User: The target is a bacterial iron-sulfur cluster-binding oxidoreductase.

Target sequence: MPGLENYLALLSRVDELCGRTAERFESQISCRPGCDACCRHLSIFAVEAAALNAALGALAEPDAALIRLKAGNAAPEDPCPLLQDGLCLLYQARPIICRTHGLPLLITRAGESGVDFCPENFRELSSIPGSAVIDLDRLNAALAAINALFLQSFPGPERVTVAEAVKS

Starting minibinder sequence: FDYREARDRLIDFIRQNGSFELKQRLIRKFLRKVLANSLDGEDDEDDANREYPLDRDGRYDRLYRDPDYYYRR

Structure prediction before any mutation:
């Protein structure tokens, strides 16, 4: 889909970083196929929604129809509509946050920094080096800027839910 | 460097009338700066060498209750 080049470049770099951290701390990470504890129904940027929609359009019709049905029935409080039997139906097109979730995210609020992570991960560690964290503020700054340029070419709401992204 | 403020100024510029090519060039410059300094952990030795505590108190539980937390408002 046109207009996704900057987003896909960001995804590639995020996947590299996440892969390095996951490999470095393999024994401390419980995330695996079938774990869906963090698969919530998210509000995502328009550019992320466009990437999900493009991936939906590449599926065979029965698979795409299932996703559209699940999206039409999803409330904001429900689990992610792409979740089926513990697995994401559009896994390869996951939004940024779905790729980083559970890994150590550095978050700064009111001048104070902390690290967010899944409680099932890093259970034998009391700290983690800065080279292994993902700076969420910087990541969101990059993504928000990419989304702003995307909206110049493809006008629409700045953010939508996952269900809204895949209803087409 | 205040990434939030730089982001806001860049977004304001992008929303104005102007050259798409200039906007694209500024986006790529911004991305190079953001990614060089944050995602590799290699460009700021003080941050890369710093140890961050893994605090398991109630803040952690809050993140899984707020689906918009990661995009900060």
């Amino acid at each position: 889909m046109p207009g996704l080049e900057n987003y896909l470049a960001l995804l590639s770099r995020v996947d590299e970083l996440c892969g390095r951290t996951a490999e470095r701390f393999e024994s401390q990470i419980s995330c695996r196929p079938g774990c869906d504890a963090c698969c919530r129904h998210l509000s995502i940027f328009a550019v992320e929604a466009a990437a999900l929609n493009a991936a939906l359009g590449a599926l065979a019709e029965p698979d795409a129809a299932l996703i559209r049905l699940k999206a039409g029935n999803a409330a904001p409080e429900d689990p992610c509509p792409l979740l089926q039997d513990g697995l994401c139906l559009l896994y390869q097109a996951r939004p940024i946050i779905c790729r980083t979730h559970g890994l150590p995210l550095l978050i700064t609020r009111a001048g104070e920094s902390g690290v967010d992570f899944c409680p099932e991960n890093f259970r034998e560690l009391s700290s983690i080096p800065g080279s292994a964290v993902i700076d969420l503020d910087r990541l969101n700054a990059a993504l928000a800027a990419i989304n702003a340029l995307f909206l110049q070419s493809f006008p629409g709401p700045e953010r939508v839910t996952v269900a809204e992204a895949v209803k087409s | 460097f205040d990434y939030r403020e730089a982001r806001d100024r860049l977004i304001d510029f992008i929303r104005q009338n102007g050259s798409f090519e200039l906007k694209q060039r500024l986006i790529r410059k911004f991305l190079r700066k953001v990614l060089a300094n944050s995602l590799d952990g290699e460009d700021d030795e003080d941050d890369a060498n710093r140890e961050y505590p893994l605090d398991r108190d109630g803040r952690y539980d809050r993140l899984y209750r707020d689906p918009d937390y990661y995009y900060r408002r």

Reply: All structures and binding outcomes here come from computation, not measurement.

User: Can a mutant with Leu35Asp and Asp40Gln out-bind the starting design?

Reply: No, it is predicted to tie, so the start remains the incumbent. Binder Leu35, in the second helix, rests against target Leu10 and Arg13, whereas Asp35 only grazes Arg13. In the following loop, Gln40 trades aspartate's salt bridge with target Arg20 for hydrogen bonds to Arg20, Thr21 and the Ala132 backbone, plus contact with Leu17 and Ser131. A loss at one position may offset a gain at the other.

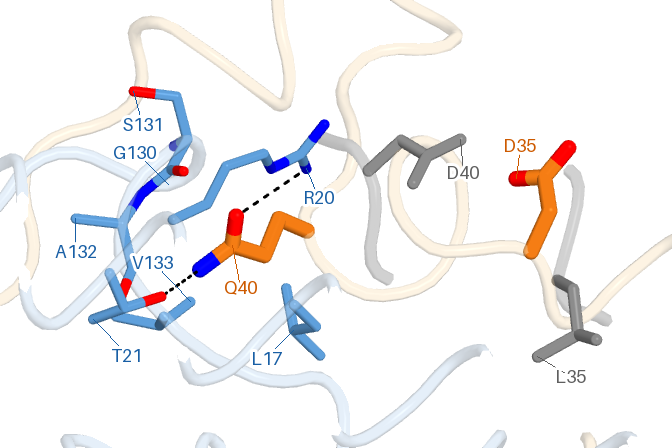
Asp40Gln and Leu35Asp near target Leu17, Arg20, Thr21 and Ser131, with the old binder laid onto the new pose, old side chains gray, new ones orange and target residues blue. In every panel, a dashed line is a polar contact in that particular model; a bond that most other predictions lack is treated as absent in the text.

User: Does Asn37Ala leave binding intact?

Reply: Yes, and it improves predicted binding, making this mutant the incumbent. Binder Asn37 forms a backbone hydrogen bond with target Arg138, which Ala37 merely brushes, so the local contacts do not explain the gain. Elsewhere, binder Tyr3 reaches target Asp137 and Ala141, and the binder's Leu39 backbone bonds to target Arg20, while some helix contacts disappear. The smaller side chain may let the loop settle differently.

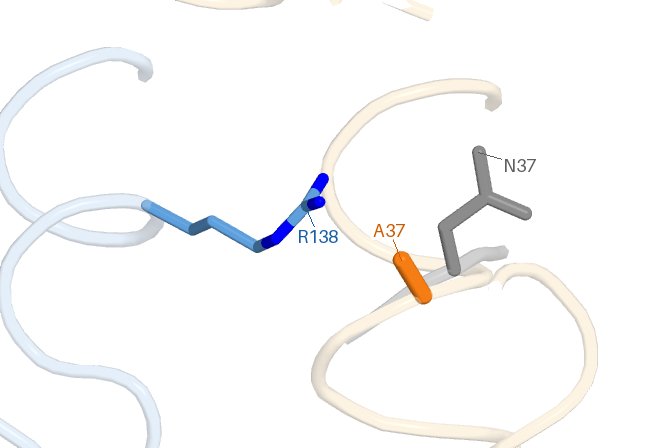
Asn37Ala beside target Arg138.

User: I'm curious whether Tyr71His holds the target more firmly than the incumbent does.

Reply: No, about as firmly in the predictions, so Tyr71 stays. This tyrosine in the binder's tail lies against target Ser43, Ile44, Phe45, Ile97 and Arg159 and hydrogen-bonds to Glu48. Histidine only skims Ser43 and Arg159. Losing so much without penalty suggests that the tail contributes little, or that new contacts from neighboring binder residues compensate.

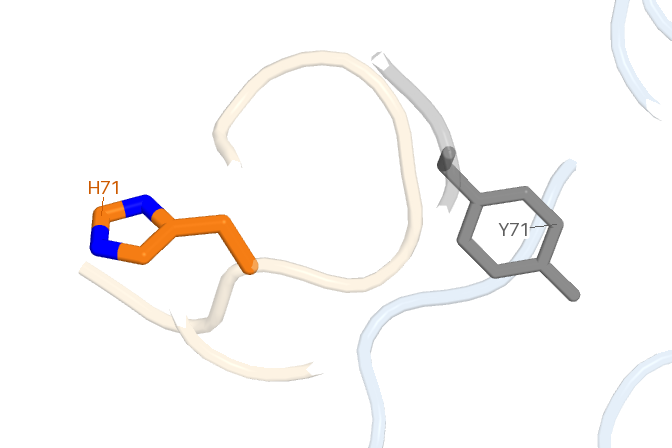
Tyr71His, with the old binder laid onto the new pose and no target residue near enough to draw.

User: Can Ile27Val together with Ser38Leu out-bind the incumbent?

Reply: Yes, it is predicted to, and both mutations carry forward. In the binder's second helix, Val27 keeps isoleucine's contact with target Ile146 and exchanges Ala145 for Leu149. In the loop, Ser38 lies against target Arg138, while Leu38 reaches Asp135 and Leu139. Leucine plausibly covers nonpolar surface that serine cannot, but neither mutation is tested alone, so the credit belongs to the pair.

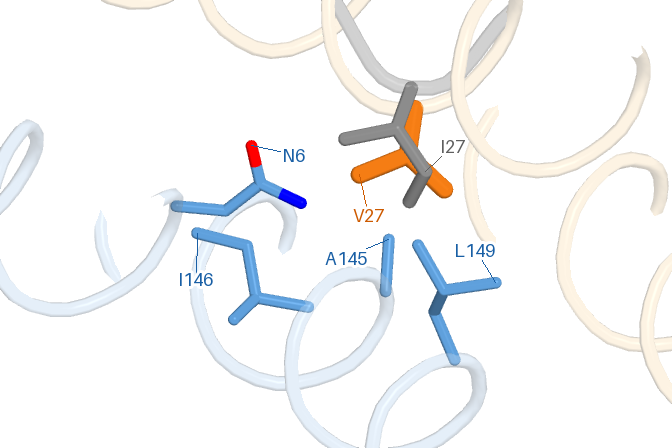
Ile27Val among target Asn6, Ala145, Ile146 and Leu149.

User: Does binding survive Arg62Lys?

Reply: Yes, modelled binding is essentially untouched, and the incumbent keeps Arg62. Neither side chain at this binder loop position makes lasting contact with the target, and both are positive, so the interface probably registers little difference.

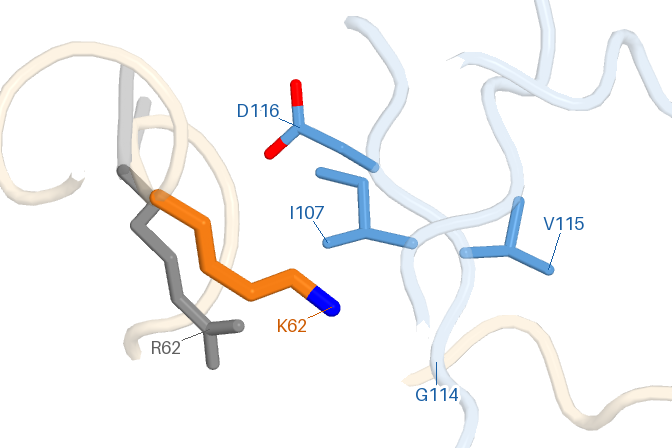
Arg62Lys with target Ile107, Gly114, Val115 and Asp116.

User: I wonder whether Asp40Ala leaves the target bound more firmly.

Reply: Yes, more firmly by prediction, and this becomes the incumbent. By this stage binder Asp40 has no stable partner on the target. Ala40 nestles against target Gly130 and forms a backbone-to-backbone hydrogen bond with Val133. A small, uncharged side chain may let the main chains approach without the cost of burying a carboxylate. Farther away, binder Arg7 gains a hydrogen bond to target Asn140 and binder Arg15 a salt bridge with target Glu158, though some loop contacts lapse.

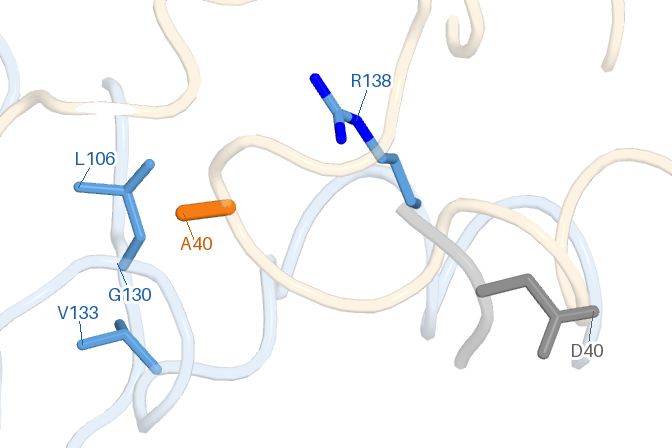
Asp40Ala near target Leu106, Gly130, Val133 and Arg138, with the old binder laid onto the new pose.

User: Can the Ala37Arg mutant out-bind the incumbent?

Reply: No, it falls short in the predictions, so Ala37 stays. In this background, both residues bond through their backbone to target Arg138, and the long side chain adds no contact. Bulk or positive charge beside that arginine may be unfavorable. The binder's first helix also changes contacts: Tyr3 gains some, but Arg4 and Arg7 lose their hydrogen bonds to target Thr108 and Asn140, respectively.

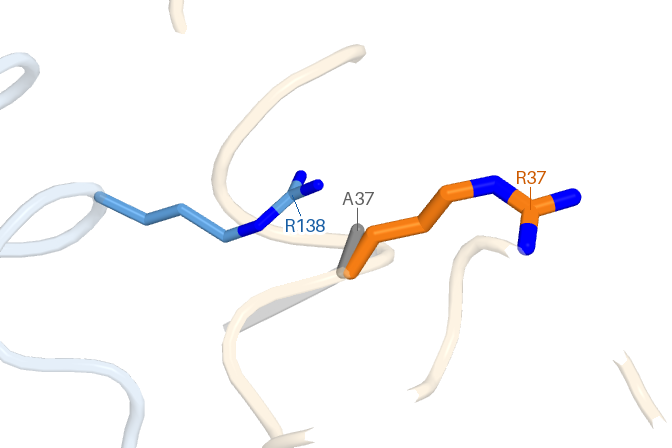
Ala37Arg beside target Arg138.

User: Does Tyr70Ile leave binding intact?

Reply: Yes, computed binding is about the same, and Tyr70 is retained. The binder's tyrosine leans on target Ile97, while isoleucine instead meets Phe45 and Asn140 and makes a backbone hydrogen bond to Arg159. The tail seems to have alternative arrangements of similar worth.

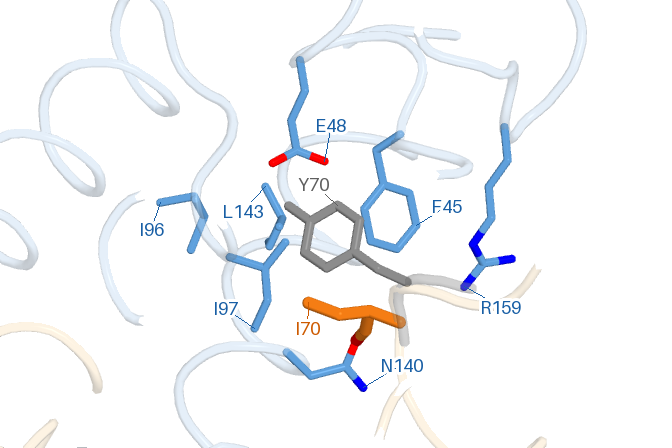
Tyr70Ile with target Phe45, Ile97, Asn140 and Arg159.

User: Is the target held more firmly with Arg4Lys?

Reply: No, the predicted hold is just as firm, so Arg4 remains. Both residues form a salt bridge from the binder's first helix to target Asp137. Lysine gives up the hydrogen bond to the target's Thr108 backbone but lies against Asp137. Preserving the charge pair may be enough here.

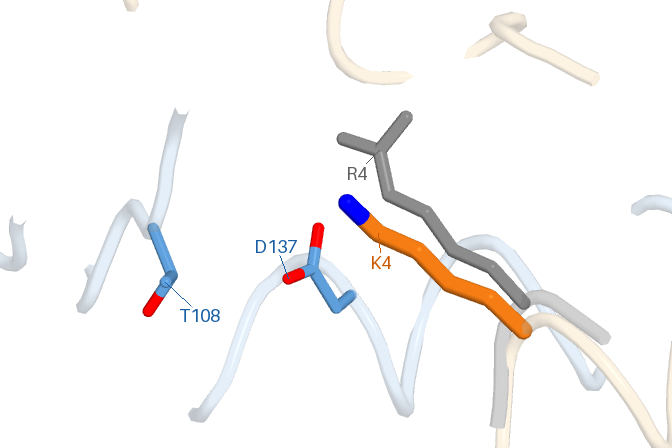
Arg4Lys near target Thr108 and Asp137.

User: Can a mutant carrying Arg7Lys and Phe20Gln beat the incumbent?

Reply: No, the prediction is a tie, and neither mutation is kept. Binder Lys7 still covers target Ala141 and Ala144 but lacks arginine's hydrogen bond to Asn140. Binder Phe20 sits against target Leu149 and Gln152, which Gln20 hardly reaches. Neither that hydrogen bond nor the aromatic ring appears essential.

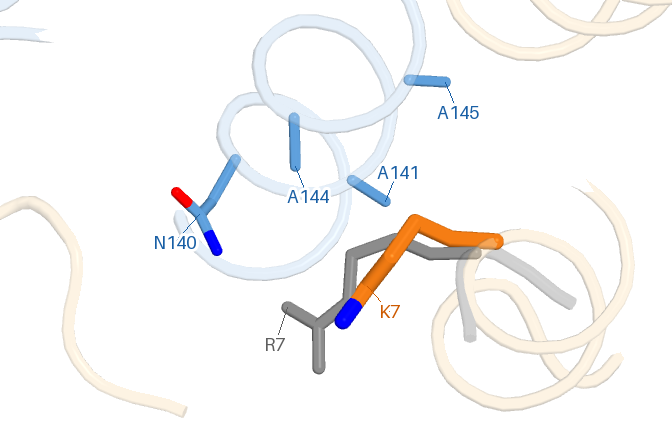
Arg7Lys with target Asn140, Ala141, Ala144 and Ala145.

User: Is binding preserved with Tyr71Ile?

Reply: Yes, it is predicted to be essentially unchanged, and the incumbent stands. Binder Tyr71 now rests only on target Arg159, while isoleucine touches Leu42 instead. Together with the histidine mutant, this suggests that the position has no particular need for tyrosine.

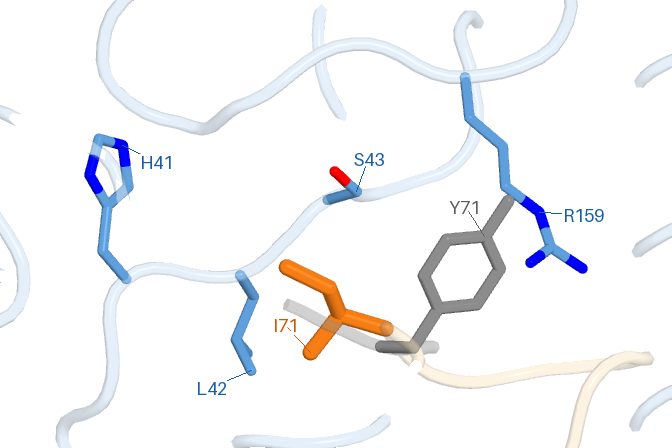
Tyr71Ile near target His41, Leu42, Ser43 and Arg159.

User: I'm curious whether Glu45Asp gives a firmer hold.

Reply: No, the modelled hold is much the same, so Glu45 stays. The mutation shortens a binder loop side chain while preserving its negative charge, and neither version engages the target consistently, which probably accounts for the tie.

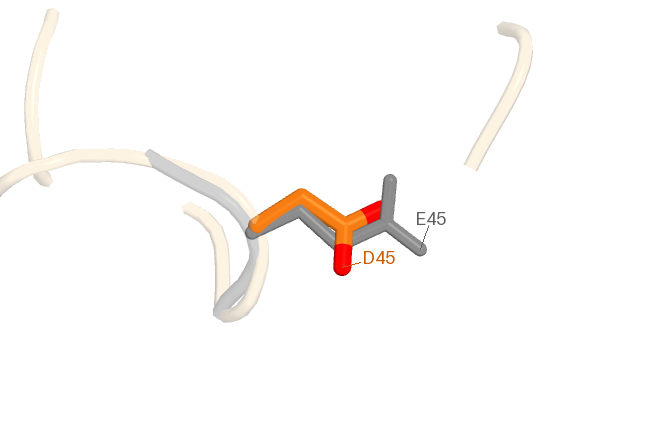
Glu45Asp, with no target residue close enough to draw.

User: Can Leu39Ala combined with Arg72Glu out-bind the incumbent?

Reply: No, the two designs are predicted to tie, and neither mutation carries forward. Binder Ala39 loses leucine's contacts with target Leu17 and Ile134, but still touches Ser131 and keeps the backbone hydrogen bond to Arg138. Binder Arg72 has no regular partner, whereas Glu72 forms a salt bridge with target Arg109 while approaching the like-charged Asp137. These gains and losses may cancel.

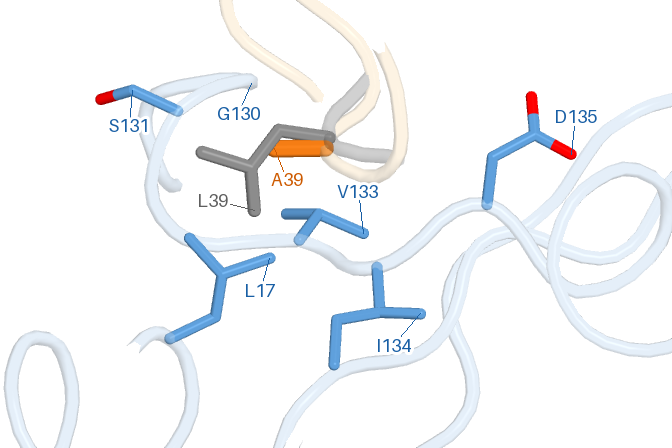
Leu39Ala with target Leu17, Ser131 and Ile134.

User: Does Ile14Met leave binding intact?

Reply: Yes, expected binding is essentially untouched, and Ile14 remains. From the binder's first helix, either residue meets target Ala148, Leu149 and Gln152. Methionine adds a backbone hydrogen bond to Gln152, but binder Ile11 loses contact with target Ala145 and Ala148. The patch seems to accept either hydrophobic shape.

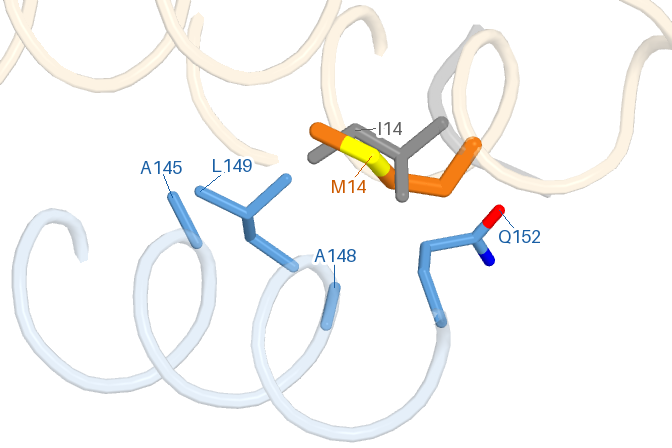
Ile14Met among target Ala145, Ala148, Leu149 and Gln152.

User: Does Arg50Phe leave the target more firmly bound?

Reply: No, just as firmly in the predictions, so Arg50 stays. With either residue, the binder's backbone hydrogen-bonds to that of target Gly130. An interaction made by the main chain would explain why such different side chains fare alike.

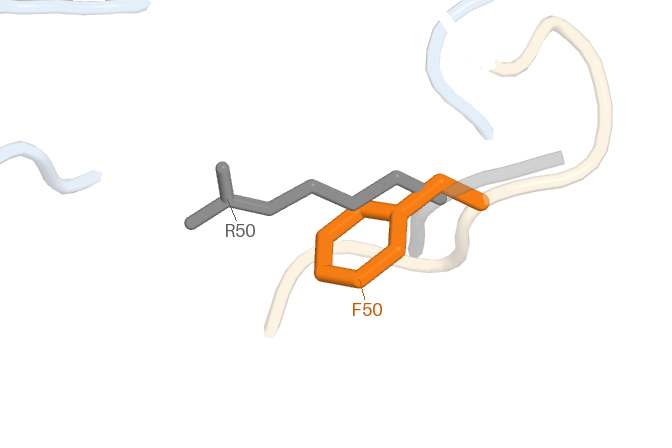
Arg50Phe, with no target residue within drawing range.

User: Can the Tyr64Phe mutant out-bind the incumbent?

Reply: No, computed binding is level, and Tyr64 is kept. The binder's tyrosine only brushes target Cys38 and Arg40. Without the hydroxyl, the ring lies against target His101 and Asp116, and the backbone bonds to Asp116. The contacts do not explain why this closer fit brings no benefit.

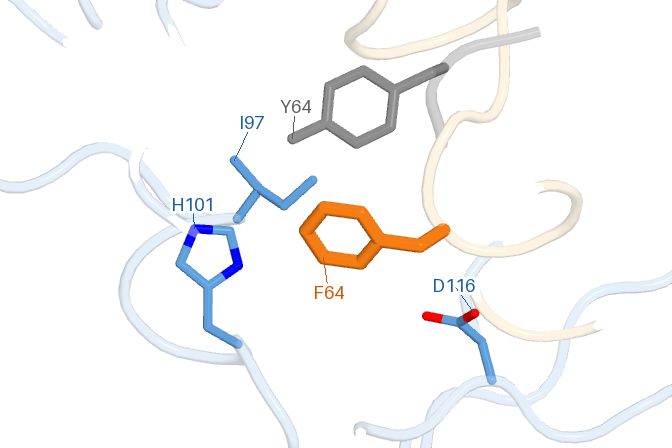
Tyr64Phe near target Ile97, His101 and Asp116, with the old binder laid onto the new pose.

User: Does binding withstand Arg15His?

Reply: Yes, predicted binding is about equal, and the incumbent keeps Arg15. The binder's arginine forms a salt bridge with target Glu158, while the shorter, mostly neutral histidine just grazes Gln152. That bridge apparently adds little, perhaps because water competes for both charges.

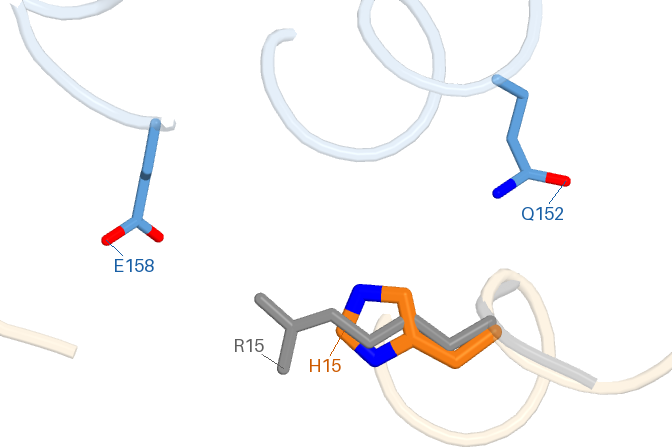
Arg15His with target Gln152 and Glu158.

User: I wonder whether Tyr52Thr with Arg72Glu holds the target more firmly than the incumbent does.

Reply: No, less firmly by prediction, so both mutations are dropped. On the binder's strand, Thr52 keeps the backbone pairing with target Ile128 and the contact with Val115, but loses tyrosine's reach to Leu106 and Gly130. Binder Glu72, replacing an unengaged arginine, sits near the negative target Asp137, this time without a salt bridge. Its earlier tolerance alongside Leu39Ala points toward the missing ring as the cause, but charge repulsion may contribute, and neither mutation is isolated.

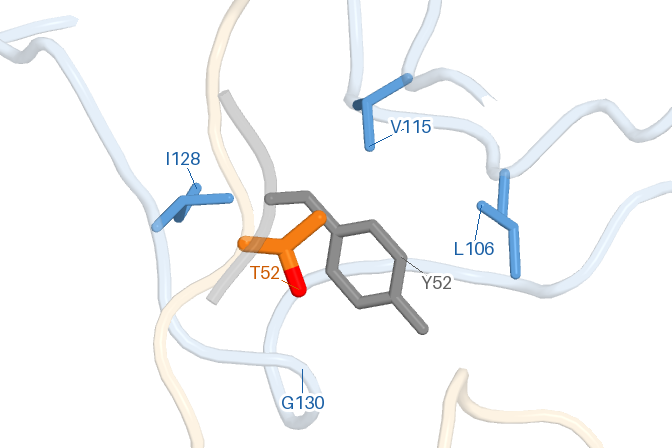
Tyr52Thr among target Leu106, Val115, Ile128 and Gly130.

User: Which design is best overall?

Reply: The one carrying Ile27Val, Asn37Ala, Ser38Leu and Asp40Ala. It ranks far above the start in predicted binding, and its interface is modelled with confidence.

Final sequence: FDYREARDRLIDFIRQNGSFELKQRLVRKFLRKVLAALLAGEDDEDDANREYPLDRDGRYDRLYRDPDYYYRR

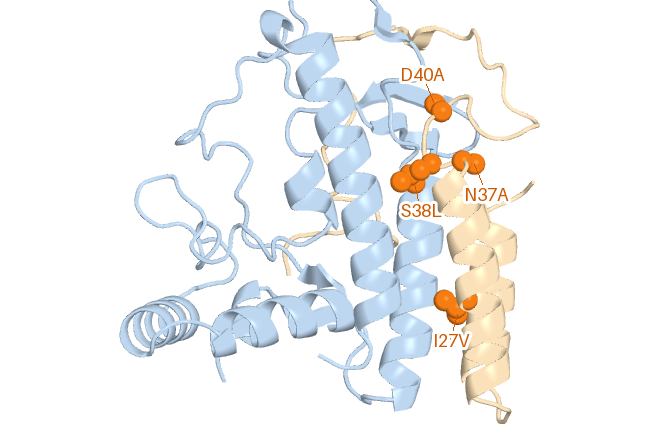
The whole final complex, with the target pale blue, the binder pale orange and side chains that differ from the start as orange spheres.

User: What does this target want from a binder?

Reply: The predictions favor nonpolar side chains against the target helix running from Ala141 to Leu149, supplied by binder Leu10, Ile11, Ile14, Val27, Phe30, Leu31 and Val34. Methionine serves equally at binder position 14, and either arginine or lysine at position 4 pairs with target Asp137.

In the loop after the binder's helices, they favor small, uncharged alanines at 37 and 40, where the backbone bonds to target Arg138 and Val133. Between them, binder Leu38, favored jointly with Val27, fits against target Leu17, Ile134 and Leu139.

Farther along, binder positions 50, 52 and 54 pair their backbones with target Gly130, Ile128 and Ser126. A large ring at 52 probably helps by covering target Leu106, while binder Leu54, never varied, meets target Phe117 and Phe122. Binder positions 45, 50, 62, 64, 70 and 71 tolerate the substitutions tried, without gain.

The predictions argue against arginine at binder position 37, beside target Arg138, and against shrinking binder Tyr52 to threonine while placing Glu72 near target Asp137. They also prefer alanine to aspartate at binder position 40, where the two backbones meet.